# Editing an antibody Fv against an enoyl-CoA hydratase/isomerase family protein

Our target is an enoyl-CoA hydratase/isomerase family protein from a Pseudomonadales bacterium: MPSRRRTGCRVSRPSGGPPTRPPVVAALERYAINGGAALALAADLLVAGETAFLQVGEVKQGMAAPYNMAWLRLRHSESTAAQLTLTGRRFPGSELTSLGIAYEAVSDDHVVTAARELVEELAAYPDGALARLKTLLRAYHDIPAADWFDRATRHPGPRVKPRAVV

Our starting Fv has heavy (H:) and light (L:) chains, each numbered sequentially: VH: EVQLVQSGPELKKPGASVKVSCKASGYTFTKFNVNWVRQAPGQGLEWMGWIFPRTGETTYADDFKGRFVFSLDTSVSTAYLQISSLKAEDTAVYYCERLTVDSNWGQGTLVTVSS VL: DIQVTQSPSSLSASVGDRVTITCITSTDIEDRLNWYQQKPGKVPKLLISGASTLQPGVPSRFSGSGSGTDFTLTISSLQPEDVATYYCLQYFSSPKTFGQGTKVEIK

Predicted starting complex, target first:
């Protein structure tokens, strides 16, 4: 059987504000697999069903998942991206919230309703506020390594290396 | 850890009412359905319906429309099953359950209706 | 409403035997089917979620397969502690539907 790419993943955006760069809310009702996972991972906010799952399973076919990896690396830690892409296993809504990939997990019957309520809440905010915030979220992706190094070295850091153990 | 703790067994006469409680802990009560499941002595599992704590929305299986009423007290994370006009055939264990990939069941409440 | 037909209603097998239990649904439910084990006097325990995902702590001799309308629970080598009644549950849509159960016994 070919891998299932996606099913039951819907995308919505707030209405009533400027249409450019609005937040994108996705509703993961059932599952999103391989190429279909990109839609869920691209959302600014994801609402997932408790038993719905996301699977980046290309590794099981000897393939890379470049679009899924790009979205994961854009928004999440390398450790989070590794958990999805290297294991290739299913991640249900409850695990997706723990990983910070899903904003909220609810019973499967209520995913669309919860996503719609979220969209309505976002649409009620002052015009332009969400677009400005979304611009700022993306602006920090391009911070050069030197700026990051400069920020770190201004902290009164010890000369002793931190132990990255347990 | 997720826990669903139900009220103790009930012995009732036909025509009475009973209210079974199911107190949830270890998760956000308002995000997930509470399902109710009946098992008569020696019989299989019957899905009765669910209640959604965030909205109070309910769904009942056909055999449970009428005398069976789900309700909530979200301030104490508790769901209730009320059965009115009890009949002998209502004798069963009643479970509450959170249908998830982890699936968490209450311990069951035996309701015995004897004439 | 989605009907679930579980078979057999009971079976008796020897320790070490391969046991299969099937659930057939009246409509395509994708993989939205759970398998539960209920030992006498105990609450049901989830064994397999989503047709094929084995729960933590469940012995590897249990497996689930199928999608669409035909689903199978397999016990690869039956053990004495597997004596129980097994139920499937479709949770694709409300009303949710249990199979009628399969009582598994040792000869």
């Amino acid at each position: 059987m070919p891998s299932r790419r996606r099913t039951g993943c819907r995308v919505s955006r707030p209405s009533g504000g400027p249409p450019t760069r609005p937040p994108v809310v996705a509703a993961l009702e059932r599952y999103a697999i391989n190429g279909g996972a990109a839609l869920a991972l691209a959302a600014d906010l994801l609402v997932a069903g408790e038993t719905a799952f996301l699977q980046v399973g290309e590794v099981k076919q000897g393939m890379a998942a470049p679009y899924n990896m790009a979205w994961l690396r854009l928004r999440h830690s390398e450790s989070t991206a590794a958990q999805l892409t290297l294991t290739g296993r299913r991640f249900p809504g409850s695990e997706l919230t723990s990983l910070g990939i899903a904003y909220e997990a609810v019973s499967d019957d209520h995913v669309v309703t919860a996503a719609r309520e979220l969209v309505e809440e976002l649409a009620a905010y002052p015009d332009g506020a969400l677009a400005r915030l979304k611009t700022l979220l993306r602006a920090y992706h391009d911070i050069p390594a030197a700026d990051w190094f400069d920020r770190a070295t201004r902290h009164p850091g010890p000369r002793v290396k931190p132990r990255a153990v347990v | 850890e997720v826990q669903l703790v139900q009220s103790g067994p009930e012995l009732k006469k036909p025509g009475a009412s009973v209210k079974v409680s199911c107190k949830a802990s270890g998760y956000t009560f308002t995000k997930f359905n509470v399902n109710w499941v009946r098992q008569a002595p020696g019989q299989g599992l019957e899905w009765m319906g669910w209640i959604f704590p965030r909205t109070g929305e309910t769904t009942y299986a056909d055999d449970f429309k009428g005398r069976f009423v789900f309700s909530l007290d979200t301030s104490v994370s508790t769901a209730y099953l009320q059965i009115s006009s009890l009949k002998a055939e209502d004798t069963a264990v009643y479970y509450c359950e959170r249908l998830t990939v982890d699936s968490n069941w209450g311990q069951g409440t035996l309701v015995t209706v004897s004439s | 409403d989605i009907q679930v037909t579980q078979s057999p209603s009971s079976l008796s097998a020897s320790v070490g035997d391969r046991v299969t239990i099937t659930c057939i649904t009246s409509t395509d439910i994708e993989d939205r089917l759970n398998w539960y084990q209920q030992k006498p006097g105990k609450v049901p325990k989830l064994l397999i979620s989503g047709a094929s995902t084995l729960q933590p702590g469940v012995p590897s001799r249990f497996s689930g397969s199928g999608s669409g309308t035909d689903f199978t629970l397999t016990i690869s080598s039956l053990q004495p502690e597997d004596v129980a009644t097994y139920y499937c549950l479709q949770y694709f849509s409300s009303p949710k539907t249990f199979g009628q159960g399969t009582k598994v016994e040792i000869k």

Every structure and binding change we discuss is a computer prediction, with nothing measured.

## The light chain beside target Arg30

We begin with L:F92Y in CDR-L3, where L:Phe92 rests against the target's Arg30. As a result of this edit, predicted affinity holds. Tyrosine makes the same contact, so its hydroxyl appears to add little. The starting design remains the running best.

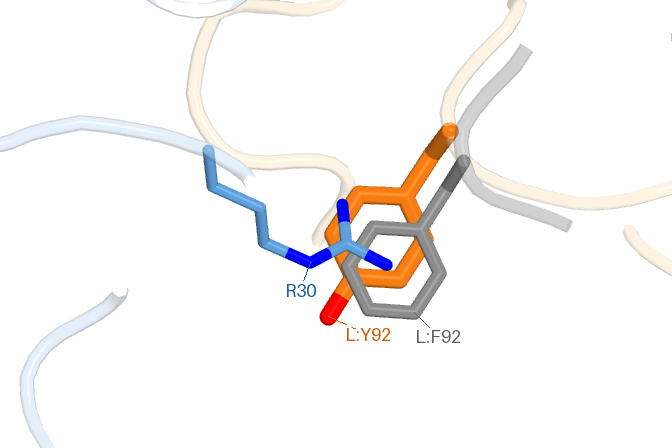
L:F92Y beside target Arg30, with the old side chain gray, the new one orange and the target blue. In every panel, a dashed line is a polar contact in that particular model; the text goes by what most predictions agree on, which may be fewer bonds.

Trial 2 combines H:F52Y, L:E30D and L:F92H. H:Phe52 lies against target His110, while L:Glu30 forms a salt bridge with Arg30 and L:Phe92 leans on that same arginine. For this variant, computed affinity holds steady.

H:Tyr52 still meets His110, and L:Asp30 keeps the bridge while touching target Tyr31. However, L:His92 only grazes Arg30, and L:Arg32 loses its hydrogen bonds to the target backbone. Gains and losses may cancel, and we keep none of these edits.

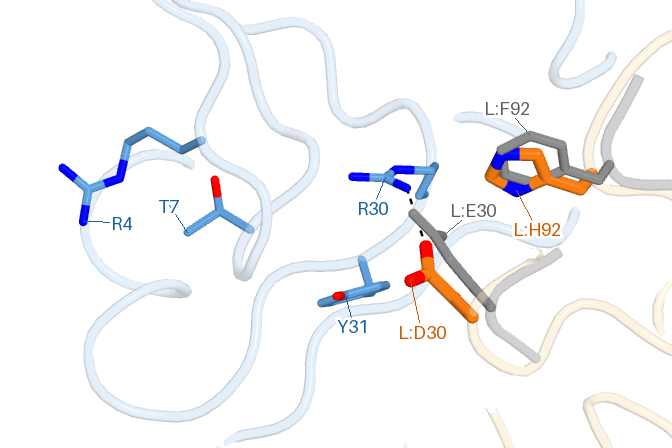
L:E30D and L:F92H with target Arg4, Thr7, Arg30 and Tyr31.

## CDR-H1 at the target's Ser107 loop

Trial 3 is H:N33S. H:Asn33 sits against target Ser107, shares a backbone hydrogen bond with it, and also hydrogen-bonds to Asp109 and His110. What follows for predicted binding is severe impairment. The variant cannot be placed reliably on the target, so we have no new contacts to read. Serine may be too short to span this polar network.

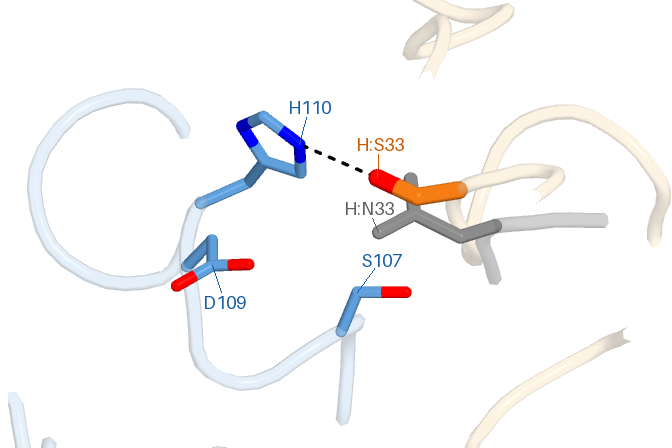
H:N33S with target Ser107, Asp109 and His110.

## Around target Glu50 and Thr51

Trial 4 takes us to CDR-H3 with H:T100F, replacing a threonine that touches target Glu50. It seems that the modelled variant binds about as strongly as the running best. Phenylalanine also touches Glu50, but neighboring H:Val101 comes away from target Thr51 and Pro92. The extra bulk apparently buys nothing overall, so threonine stays.

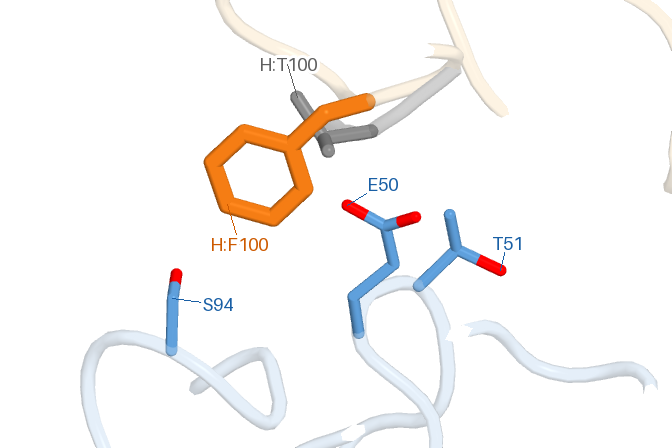
H:T100F with target Glu50, Thr51 and Ser94.

Trial 5, H:R98H, replaces an arginine that forms a salt bridge with target Glu50. The predicted binding outlook is positive, and this becomes the running best.

Histidine itself makes no lasting contact, so look at its neighbors. H:Leu99 now lies against Glu50, and H:Thr100 trades simple packing for hydrogen bonds to that glutamate, including one through the backbone. Meanwhile, H:Val101 loses target Pro92, and L:Arg32 loses its salt bridge to target Asp108. Removing the long arginine plausibly lets the loop settle around Glu50 in a way that outweighs those losses.

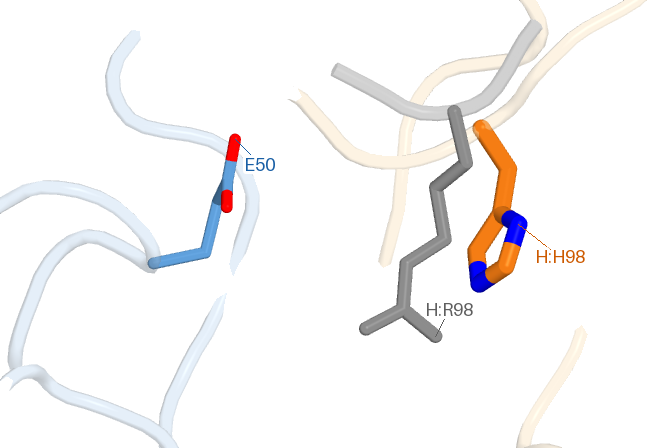
H:R98H with target Glu50.

Trial 6 brings together H:V101K, L:D31E and L:R32S. H:Val101 touches target Thr51, and L:Asp31 pairs with target Arg90. L:Arg32 lies along Arg30, hydrogen-bonding to its backbone and to both the backbone and side chain of Thr51. Set against the running best, the variant's predicted binding is far inferior.

L:Glu31 preserves the salt bridge, but H:Lys101 merely brushes target Ser94, and L:Ser32 scarcely reaches Arg30. H:Leu99 and H:Thr100 also lose part of their hold on Glu50 and Thr51. The whole patch seems to loosen, though we cannot blame any single edit.

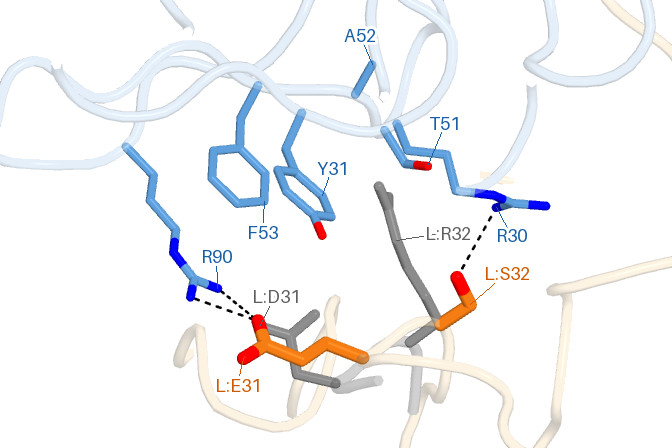
L:R32S and L:D31E with target Arg30, Thr51, Arg90 and nearby residues.

## Target His110 and the patches on either side

Trial 7 is H:F52S, at the CDR-H2 ring that rests on target His110. As a result of this edit, predicted affinity decreases. Serine hydrogen-bonds to His110, and H:Arg54 gains contact with His110 and Ala114. But H:Trp50 loses His110, and H:Glu57 ends up near the similarly charged target Asp109. A hydrogen bond seems a poor exchange for aromatic packing here.

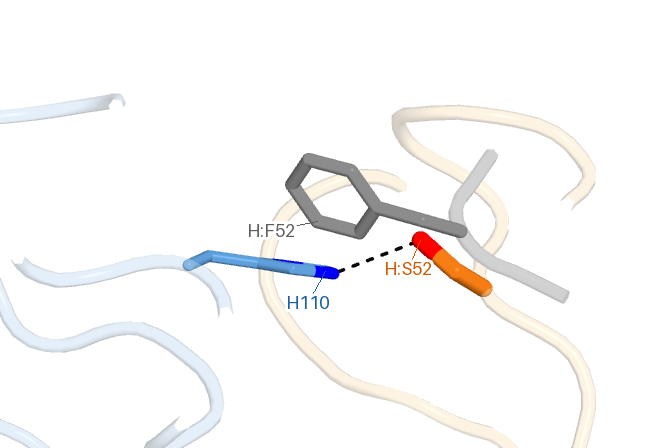
H:F52S with target His110.

Trial 8 combines H:F32N, H:R54T and L:R32L. H:Phe32 nestles among target Glu50, Ala105 and Val106, H:Arg54 pairs with target Glu117, and L:Arg32 holds Arg30 and Thr51. For this variant, computed affinity declines sharply, and no trustworthy binding arrangement emerges. Giving up a ring, a salt bridge and hydrogen-bond donors together is probably too much, but their shares are unknown.

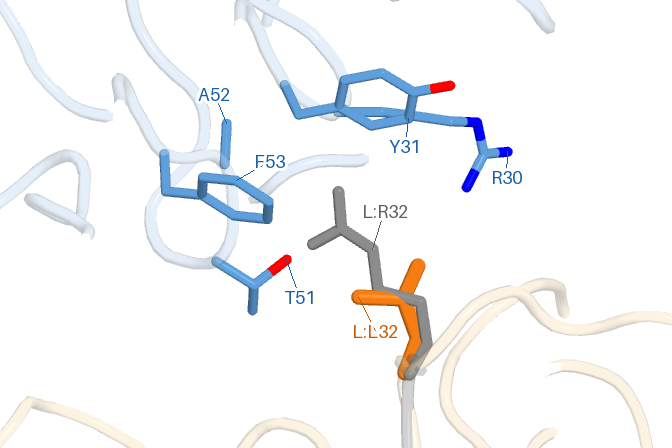
L:R32L overlaid on the earlier design's pose, with target Arg30, Tyr31, Thr51, Ala52 and Phe53.

In trial 9, the binder is changed by H:N33I, at the asparagine linking target Ser107, Asp109 and His110. What follows is a large impairment of predicted binding, again without a dependable pose. Isoleucine is near asparagine's size but has no polar side-chain atoms, which suggests that filling the space is not enough.

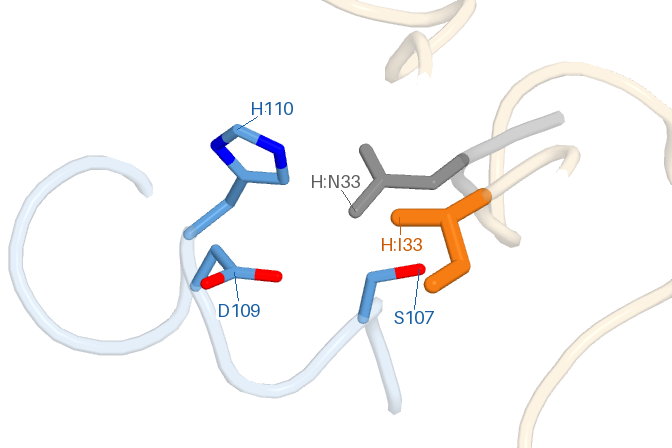
H:N33I overlaid on the earlier design's pose, with target Ser107, Asp109 and His110.

Trial 10 combines H:K31N, H:F52Y and H:R54K. H:Lys31 touches target Glu104 and bonds backbone to backbone with Ser107, H:Phe52 meets His110, and H:Arg54 pairs with Glu117. The modelled variant seems to bind more strongly than the running best, and we carry all three edits forward.

H:Asn31 keeps the Ser107 bond, adds a hydrogen bond to the backbone of target Ala105, and fits against Val106. H:Tyr52 and H:Lys54 retain their predecessors' partners, while L:Glu30 regains a salt bridge with Arg30. The asparagine's fit along the target strand is an attractive explanation, although this trial does not isolate it.

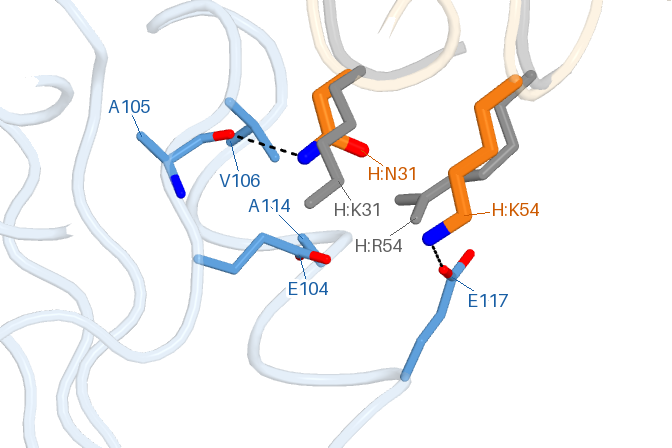
H:K31N and H:R54K with target Glu104, Ala105, Val106, Ala114 and Glu117.

Trial 11, H:Y52D, replaces the tyrosine now resting on target His110. The predicted binding outlook is strongly negative. No convincing complex forms, so we can only infer that losing the ring hurts and that an acid may be unwelcome near target Asp109.

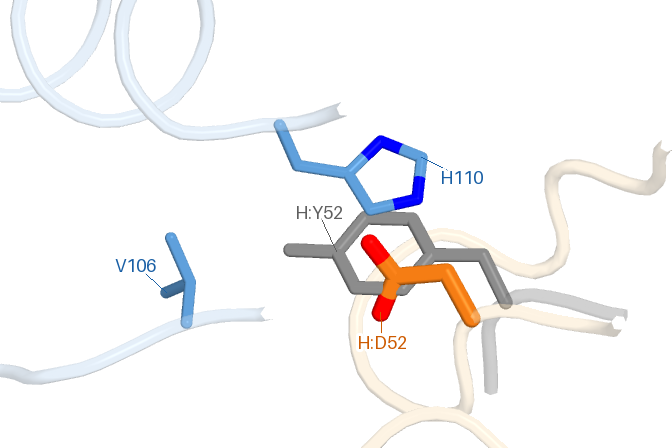
H:Y52D overlaid on the earlier design's pose, with target Val106 and His110.

Trial 12 is H:W50V, at a tryptophan covering target Asp109 and His110. Compared with the running best, its computed binding is much inferior. The variant's placement is uncertain, but a small, branched valine presumably cannot supply the broad surface of an indole.

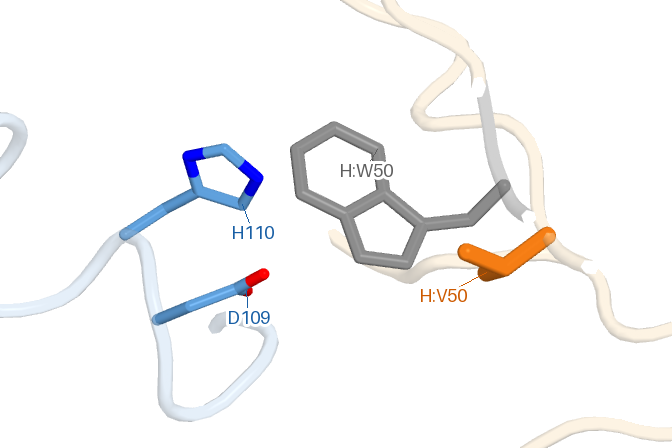
H:W50V with target Asp109 and His110.

## The heavy chain across target Thr51, Val106 and Ser107

Trial 13 is H:N31F. H:Asn31 touches target Val106 and bonds to the backbones of Ala105 and Ser107. With this edit, predicted affinity decreases. Phenylalanine preserves the Val106 and Ser107 contacts but loses the Ala105 hydrogen bond, which supports the idea that the amide matters.

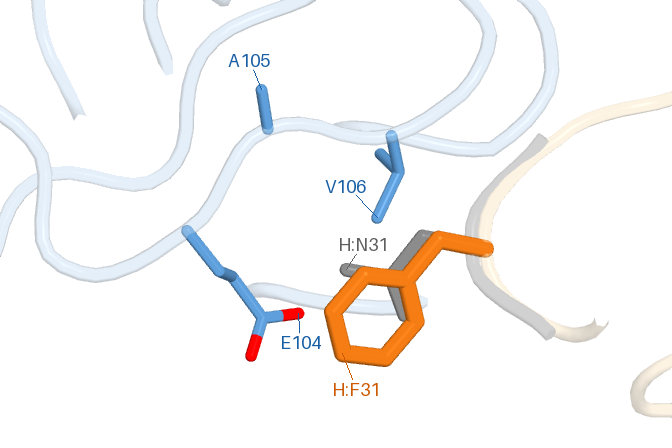
H:N31F with target Glu104, Ala105 and Val106.

Trial 14 is H:V101L, at a valine that touches both target Thr51 and Pro92 in the running best. For this variant, computed affinity improves, and we keep the edit. Leucine has the same partners, and the L:Glu30 bridge to Arg30 disappears, so the contacts alone do not explain the gain. Perhaps the longer hydrophobic side chain fits more snugly.

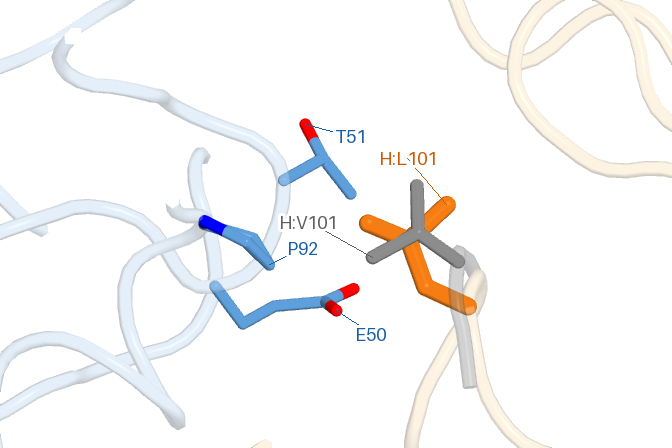
H:V101L with target Glu50, Thr51 and Pro92.

In trial 15, H:N33D changes the amide that bonds to target Asp109 and His110 beside Ser107. The predicted consequence for binding is impairment. Aspartate keeps the Ser107 and His110 contacts, and the L:Glu30 bridge returns. But the hydrogen bond to Asp109 gives way to neighboring negative charges, and their repulsion is the likely cost.

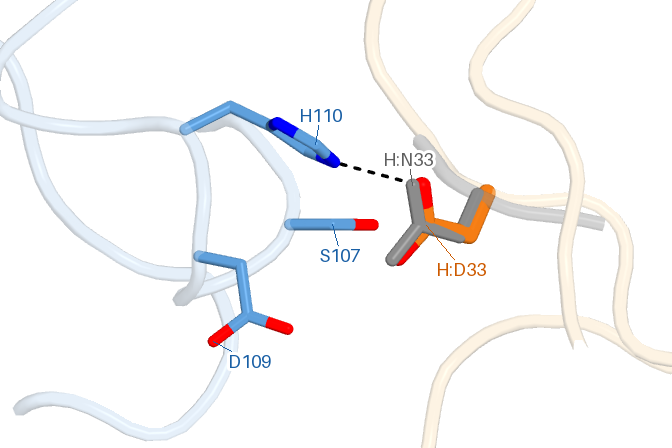
H:N33D with target Ser107, Asp109 and His110.

Trial 16 combines H:F32Y, H:L101F and L:R32T. H:Phe32 contacts target Glu50, Ala105 and Val106, and H:Leu101 covers Thr51 and Pro92. L:Arg32 bonds to Thr51 and the Arg30 backbone, despite the two arginines' like charges. In the prediction, this variant seems to bind far less strongly than the running best.

H:Tyr32 keeps its packing and adds a bond to the Ala105 backbone. Yet H:Phe101 loses Thr51, L:Thr32 hardly reaches Arg30, and CDR-H3 contacts shift, costing H:Thr100 a hydrogen bond to Glu50. As in trial 6, disruption around Thr51 may be responsible, though the edits cannot be separated.

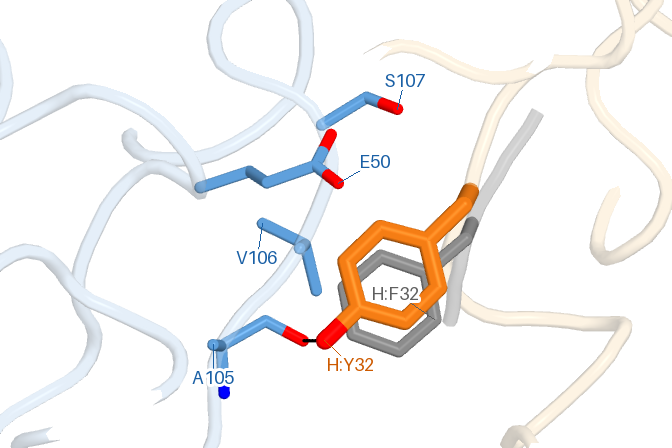
H:F32Y with target Glu50, Ala105, Val106 and Ser107.

Trial 17 makes H:F32N alone, replacing the ring between target Glu50, Ala105 and Val106. The predicted binding outlook is negative. Asparagine hydrogen-bonds to Glu50 but gives up the packing, and this partly hydrophobic spot appears to prefer the ring.

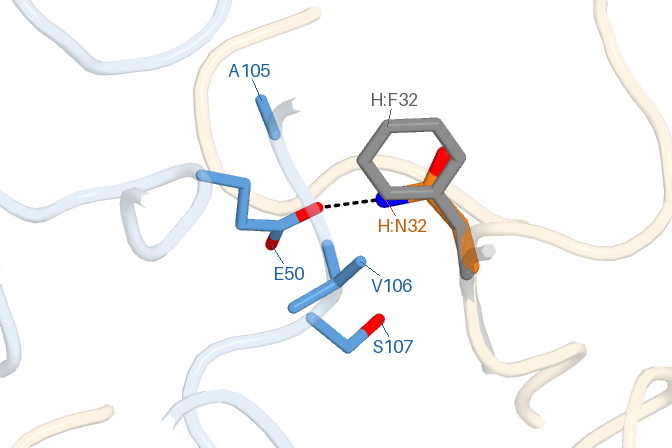
H:F32N with target Glu50, Ala105, Val106 and Ser107.

## The whole interface

The best design overall carries H:K31N, H:F52Y, H:R54K, H:R98H and H:V101L, with the light chain unchanged. It is predicted to bind far better than the start, through a confidently modelled interface.

Here is its sequence: VH: EVQLVQSGPELKKPGASVKVSCKASGYTFTNFNVNWVRQAPGQGLEWMGWIYPKTGETTYADDFKGRFVFSLDTSVSTAYLQISSLKAEDTAVYYCEHLTLDSNWGQGTLVTVSS VL: DIQVTQSPSSLSASVGDRVTITCITSTDIEDRLNWYQQKPGKVPKLLISGASTLQPGVPSRFSGSGSGTDFTLTISSLQPEDVATYYCLQYFSSPKTFGQGTKVEIK

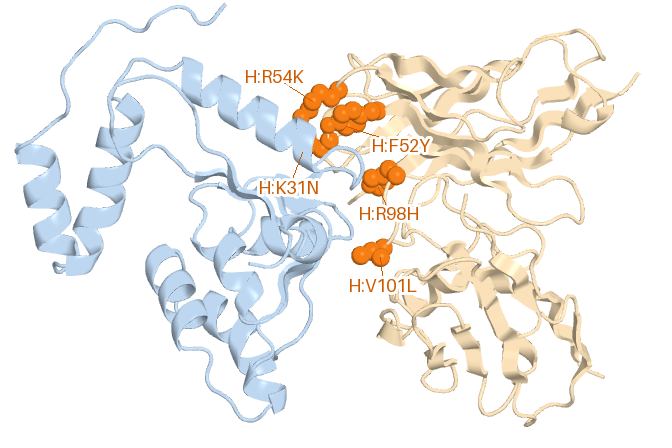
The final complex, with the target pale blue, the binder pale orange and side chains that differ from the start as orange spheres.

So what does this target want? Along its stretch from Glu104 to His110, the predictions favor neutral amides alongside aromatic rings. H:Asn31 bonds to Glu104 and the target backbone, while H:Asn33 links Ser107, Asp109 and His110 and outperforms serine, isoleucine and aspartate. H:Phe32, H:Trp50 and tyrosine or phenylalanine at H:52 supply the packing.

Around target Glu50, Thr51 and Pro92, the predictions favor histidine over arginine at H:98 and leucine over valine at H:101, with H:Leu99 packing and H:Thr100 hydrogen-bonding between them. L:Arg32 also looks worth keeping for its bonds to Arg30 and Thr51: every variant without it fares far worse, though each carries other edits too.

The predictions argue against shrinking the heavy chain's aromatic residues, making its interface amides hydrophobic, or placing acids near target Asp109. They also favor judging a contact together with its neighbors, since a design here can gain a hydrogen bond and decline, or surrender a salt bridge and improve.